Engineer: How does a minibinder cover a surface that mixes exposed methionines and isoleucines with small alanines, histidines and charged lysines? That is the problem posed by this site on PTS fructose transporter subunit IIB, from Bacillota.

Target sequence: MMIVAVTGCMMGIAHSHMAAAALKKIAEGRGFQIAVEVQGGIGISYELKPEDIEKADLVIIASDIKIKKEDRFAGKPVCKVKVAEAVKQPGRVLDKGLELLNKWRKDK

Starting binder: SRRLKRGLRELEAASPFPEDAEDVEEWLEEMKNDPDGRELVRSVIEFIRENKTDDERERRFGKAFIRVLEAFLQ

Predicted complex (target, then binder):
């Protein structure tokens, strides 16, 4: 399973990096592949590669802002949460995303 | 600790956003009480080191952030 994620916060850099690291750690600990992009007031960092987006089974957007380039995820299941939830409860965020993916696959 | 306090001041100076240092301090207090907290802190260090950036402001922030986190870990 391949997951792509975007973390975003307009009011600082720290929370988006903490969320990115937390999501990466929890997903890898469960045996998933994951790539995480960070967006914020200084722009886009660690921008997701098109091949990773294409392979992605699930998209997680953990952001307090409307992210740029959201159209890249058209046609994929997208789980949206706040950045603080990904920092504090990354396991719960991943569970929500997996539940959303499961429902999305059943509705196809 | 004195090393942690110095690191937080350096982080504040390295960030264009005044809230970052306070947010990190609050987060580290939460990590102190979390049974997985030290490993979560290490994961941020690993993320920054593994994910290169061309933005000088982000490089400066990342270096200062790592220093704070290392001071927290010891």
């Amino acid at each position: 399973m391949m997951i792509v994620a975007v973390t975003g916060c307009m009011m600082g850099i720290a929370h988006s990096h903490m969320a990115a690291a937390a999501l990466k750690k929890i997903a890898e600990g469960r045996g998933f592949q994951i790539a995480v992009e960070v967006q914020g007031g200084i722009g886009i960092s660690y921008e997701l590669k098109p091949e990773d987006i294409e392979k992605a089974d699930l998209v997680i957007i953990a952001s307090d802002i409307k992210i740029k380039k959201e159209d890249r995820f058209a046609g994929k299941p997208v789980c949206k949460v706040k950045v603080a939830e990904a920092v504090k409860q990354p396991g719960r965020v991943l569970d929500k995303g997996l539940e959303l993916l499961n429902k999305w696959r059943k509705d196809k | 600790s004195r090393r942690l306090k110095r690191g937080l001041r350096e982080l504040e100076a390295a960030s264009p956003f005044p809230e970052d240092a306070e947010d990190v301090e609050e987060w580290l207090e939460e990590m102190k009480n979390d049974p997985d907290g030290r490993e979560l802190v290490r994961s941020v260090i690993e993320f920054i080191r593994e994910n290169k950036t061309d933005d000088e402001r982000e490089r400066r922030f990342g270096k200062a952030f790592i220093r704070v986190l290392e001071a927290f870990l010891q």

Analyst: It has to bury the nonpolar patches without stranding polar groups. The site runs along the target helix carrying A14 to K25 and takes in loops around M11 and I42. All structures and changes in binding here are computed, and none is measured.

Engineer: What does F17V do? Binder F17 sits in a loop against target M11, G12, I13, G41 and I42.

Analyst: The variant is predicted to bind much more tightly and becomes the reference. Valine keeps only M11, while neighbouring binder P16 picks up target G12, G41 and I42. The smaller side chain may let the loop settle differently in this design.

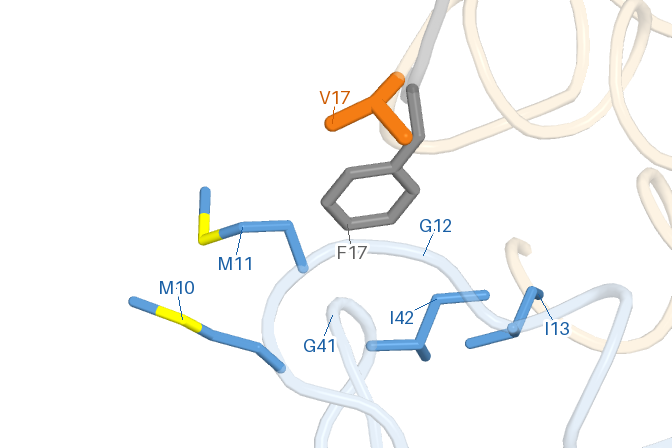
F17V beside target M11, G12, I13 and I42, with the old side chain gray, the new one orange and target residues blue. In every panel, a dashed line is a polar contact in that particular model; some don't hold up in repeat predictions, and the text doesn't count them.

Engineer: And K52T, at a loop lysine that grazes target Y46?

Analyst: Predicted binding is far weaker. Threonine also grazes Y46, but binder T53 loses that tyrosine and binder D20 loses its packing against target I13. The mutated residue's own contacts don't explain this, though its branching might distort the loop.

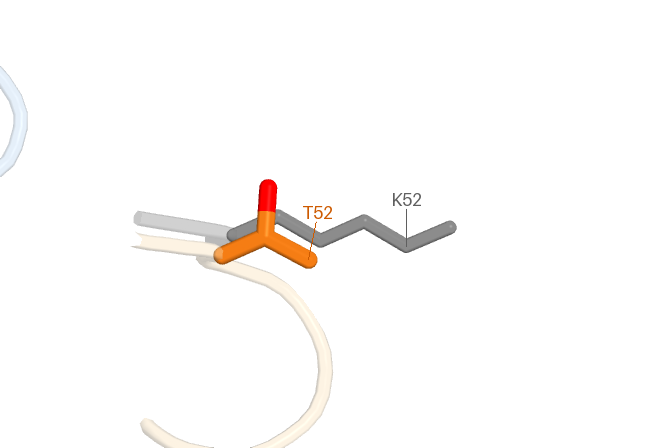
K52T, with no target residue near enough to be drawn.

Engineer: In helix 3, S43 rests against target K25. What about S43A?

Analyst: That is predicted to bind much more tightly, so it joins the reference. Alanine keeps the same contact. It probably suits the lysine's hydrocarbon stem better than a hydroxyl does, and it favors a helix.

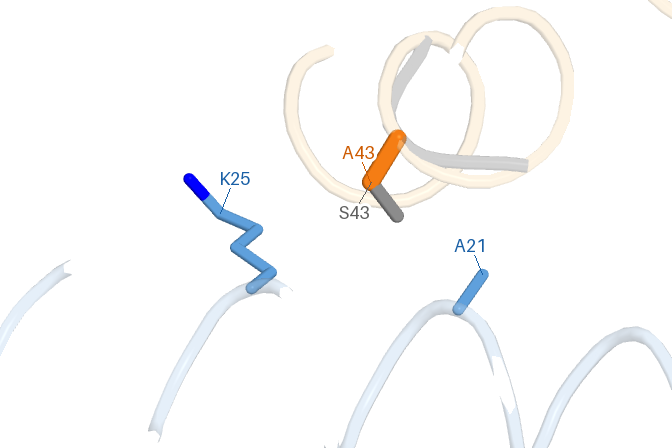
S43A beside target A21 and K25.

Engineer: Take E30D, E39D and E58V together. Binder E30 brushes target K88, E39 forms a salt bridge with target K25, and E58 in helix 4 hydrogen-bonds to target H17, S45 and Y46.

Analyst: Predicted binding is stronger, and all three carry forward. D30 has no steady contact, D39 only skims K25, and V58 lies loosely near target H17, I42, S45 and Y46. Binder F47 regains H17 and T53 regains Y46. Those polar bonds may not have repaid the cost of shedding water, but no single mutation can take the credit.

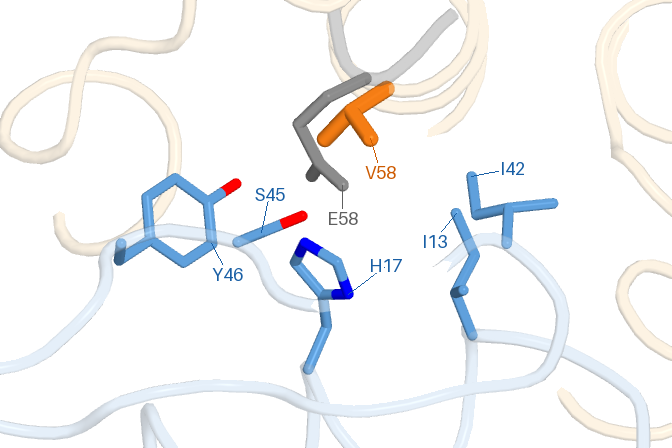
E58V among target H17, I42, S45 and Y46.

Engineer: F61, also in helix 4, lies against target I13, A14 and H17. How does F61Y fare?

Analyst: It is predicted to bind far more weakly. Tyrosine keeps I13 and H17 and hydrogen-bonds to the A14 backbone. Burying a hydroxyl in this snug spot probably costs more than the bond returns.

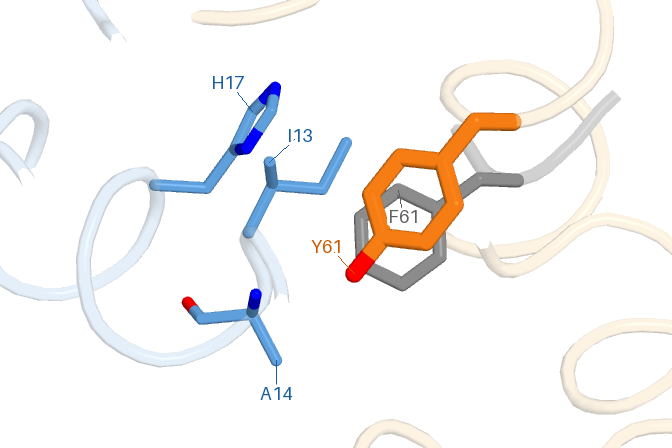
F61Y against target I13, A14 and H17.

Engineer: What about W27I, where the helix 2 tryptophan covers target M18?

Analyst: Predicted binding weakens. Isoleucine reaches target A14 and H15 as well as M18, but binder V24 loses M18. A broad ring likely covers the methionine better, even with fewer partners.

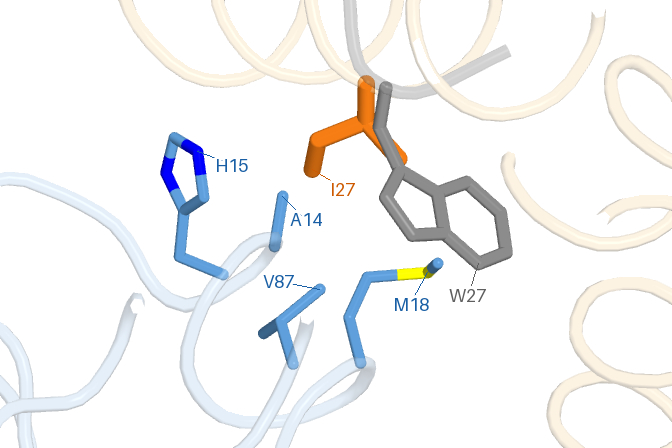
W27I near target A14, H15 and M18.

Engineer: Binder E50, in helix 3, makes a salt bridge with target K24. And E50D?

Analyst: Predicted binding is essentially unchanged, and the reference keeps glutamate. The shorter aspartate hardly reaches K24, so the bridge seems to add little, perhaps because water competes for both charges.

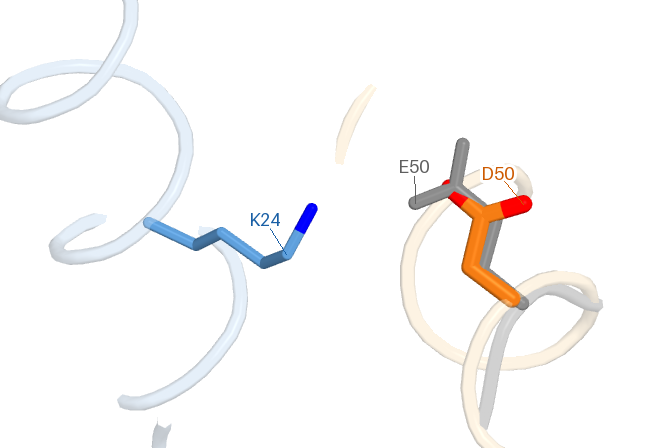
E50D beside target K24.

Engineer: D20 in helix 2 touches target G12 and A14 and hydrogen-bonds to the backbone of I13 and A14. What happens with D20A?

Analyst: The variant is predicted to bind much more weakly. Alanine just grazes I13, and binder P16, V24 and F61 each lose a contact. The carboxylate probably caps the start of the target helix, where backbone NH groups need partners, and so anchors its neighbours.

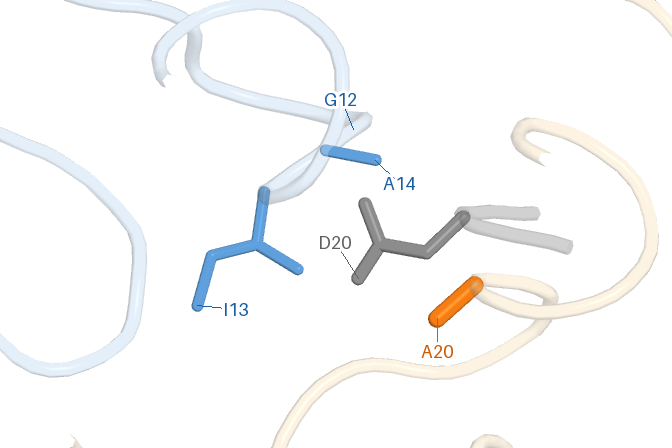
D20A at target G12, I13 and A14.

Engineer: How about F47I? That helix 3 ring spans target H17, A20, A21, K24 and Y46.

Analyst: Predicted binding is far weaker. The complex has no reliable pose, so its contacts can't be described. Presumably a short, branched side chain cannot fill the space the ring occupies above the two alanines.

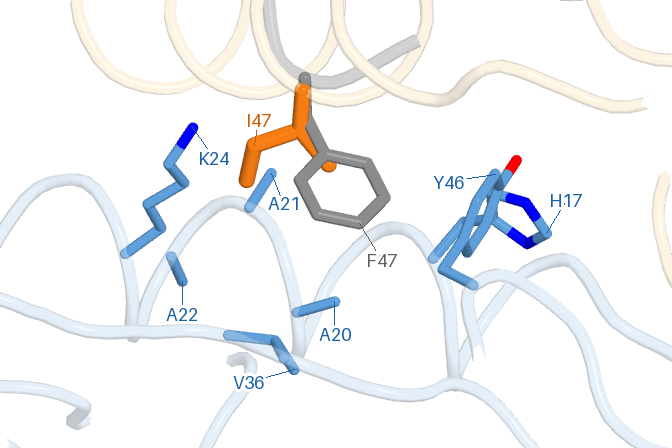
F47I laid onto the earlier design's pose, among target H17, A20, A21, K24 and Y46.

Engineer: Consider E19A, W27F and V44F. Binder E19 skims target M11, W27 covers target M18, and V44 in helix 3 meets target A21.

Analyst: Together they are predicted to bind much more weakly. A19 has no steady partner, F27 touches target M18 and V87, and F44 spreads over target M18, A21 and A22. Binder V24, F47 and T53 each lose a contact. The ring at 44 may wedge the helices apart, though its effect isn't isolated.

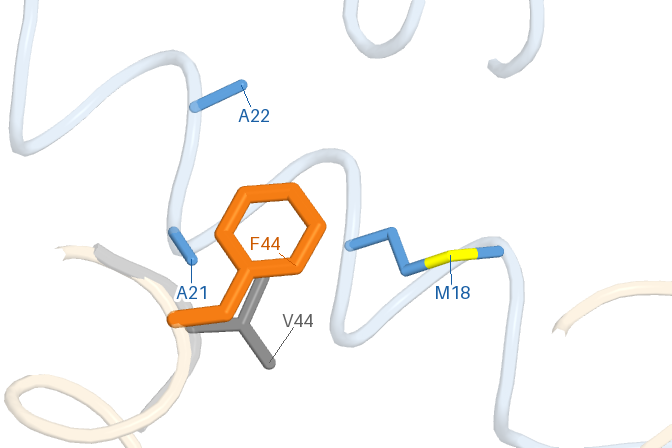
V44F against target M18, A21 and A22.

Engineer: And W27S, D39Y and V44H? Those binder positions currently touch target M18, K25 (lightly) and A21, respectively.

Analyst: Predicted binding becomes far weaker. S27 hydrogen-bonds to target H15 and retains M18, Y39 lies against K25, and H44 meets target H17, M18 and A21. Binder P16, V24 and E50 lose contacts. Removing a large ring while burying a polar one is a plausible cause, but the mutations can't be separated.

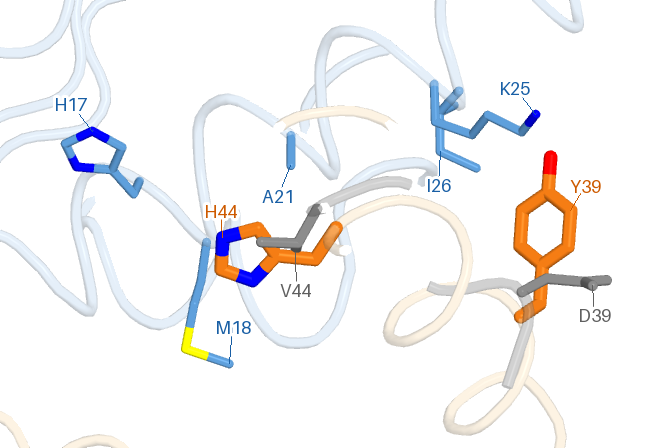
V44H and D39Y near target H17, M18, A21 and K25.

Engineer: Loop residue N51 leans on target Y46. What does N51F give?

Analyst: It is predicted to bind far more weakly. Phenylalanine touches target K24 as well as Y46, while binder T53 loses Y46 and V24 loses target M18. The ring may displace its neighbours, or the loop may need asparagine's backbone preferences.

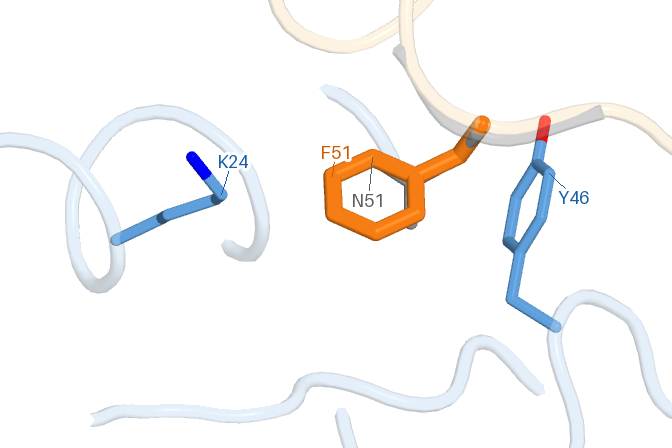
N51F beside target K24 and Y46.

Engineer: What about V17M, D20T and L40F? Binder V17 now grazes target M11 and G12, D20 holds the backbone of target I13 and A14, and L40 in helix 3 skims target K25.

Analyst: Predicted binding is weaker. M17 rests on M11 and F40 reaches target A22, K25, I26 and P90, but T20 loses the backbone hydrogen bonds. Given D20A, that loss is the likeliest cause, although the other mutations could contribute either way.

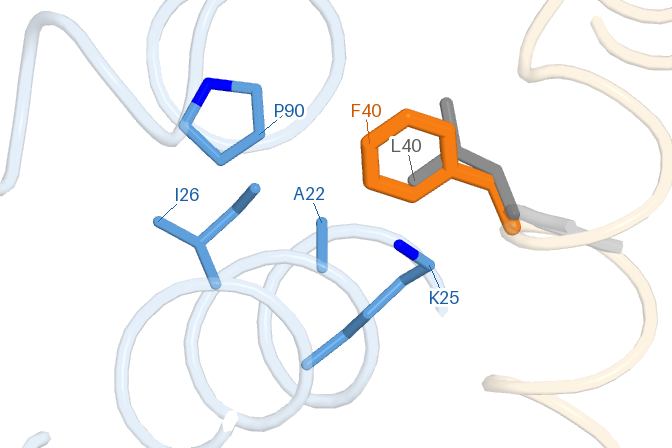
L40F among target A22, K25, I26 and P90.

Engineer: K5 in helix 1 has no steady contact with the target. What follows from K5R?

Analyst: Predicted binding stays about the same, and lysine remains. Arginine keeps the charge and likewise finds no steady partner.

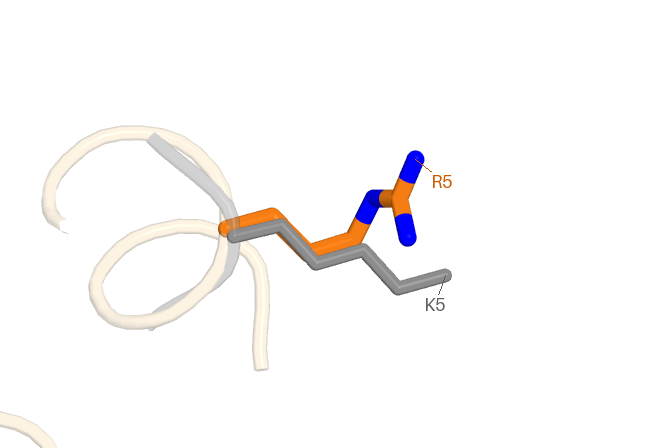
K5R, with no target residue close enough to show.

Engineer: How do D23E, D30E and V58I fare? Binder D23 in helix 2 touches target H15, D30 has no steady partner, and V58 lies loosely by target H17, I42, S45 and Y46.

Analyst: The variant is predicted to bind more weakly. E23 keeps H15, E30 brushes target K88, and I58 settles against I42. These contacts don't explain the decline or single out a mutation.

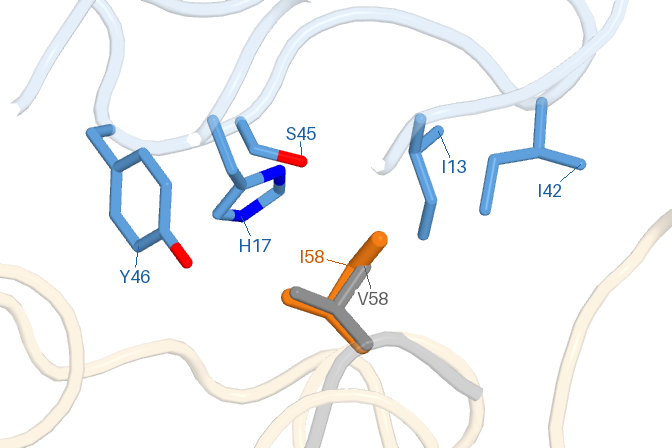
V58I near target H17, I42, S45 and Y46.

Engineer: And V17F, replacing the valine that grazes target M11 and G12?

Analyst: Predicted binding is about equal, so valine stays. The ring regains target M11, G12, G41 and I42 with no evident benefit. The earlier advantage of valine therefore seems to depend on the surrounding sequence, and size alone can't account for it.

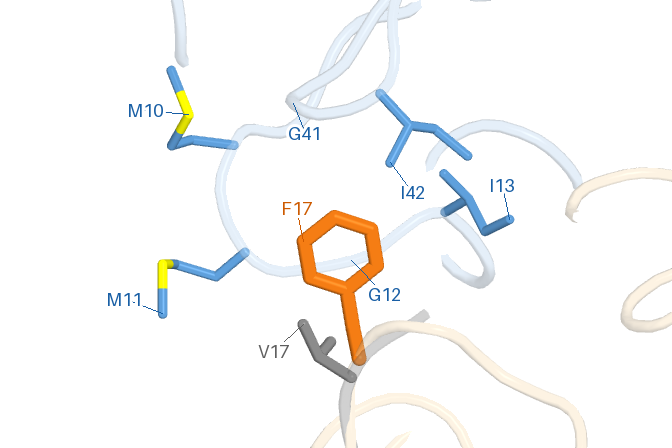
V17F beside target M11, G12, G41 and I42.

Engineer: Which design comes out best overall?

Analyst: The reference carrying F17V, E30D, E39D, S43A and E58V. It is predicted to bind far more tightly than the start, with a confidently modelled interface.

Final binder: SRRLKRGLRELEAASPVPEDAEDVEEWLEDMKNDPDGRDLVRAVIEFIRENKTDDERVRRFGKAFIRVLEAFLQ

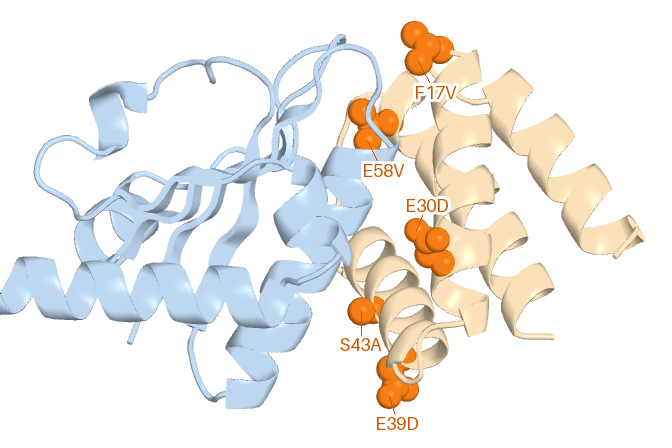
The whole final complex, with the target pale blue, the binder pale orange and side chains that differ from the start as orange spheres.

Engineer: So what does this target want from a binder?

Analyst: The predictions favor an aspartate at binder position 20, bonded to the backbone of target I13 and A14, alongside three aromatic residues. Binder F47 lies over target A20 and A21, F61 meets target I13, A14 and H17, and W27 covers target M18. Alanine suits binder position 43 against target K25, and a compact valine appears to suit 44, though replacements there come only in combinations.

They disfavor a hydroxyl on the ring at binder position 61, aliphatic replacements at 27 or 47, and a bulky ring at 51 or threonine at 52 in the binder loop beside target Y46. Salt bridges to the target's lysines seem dispensable, and extra contacts offer little when they unsettle the existing packing.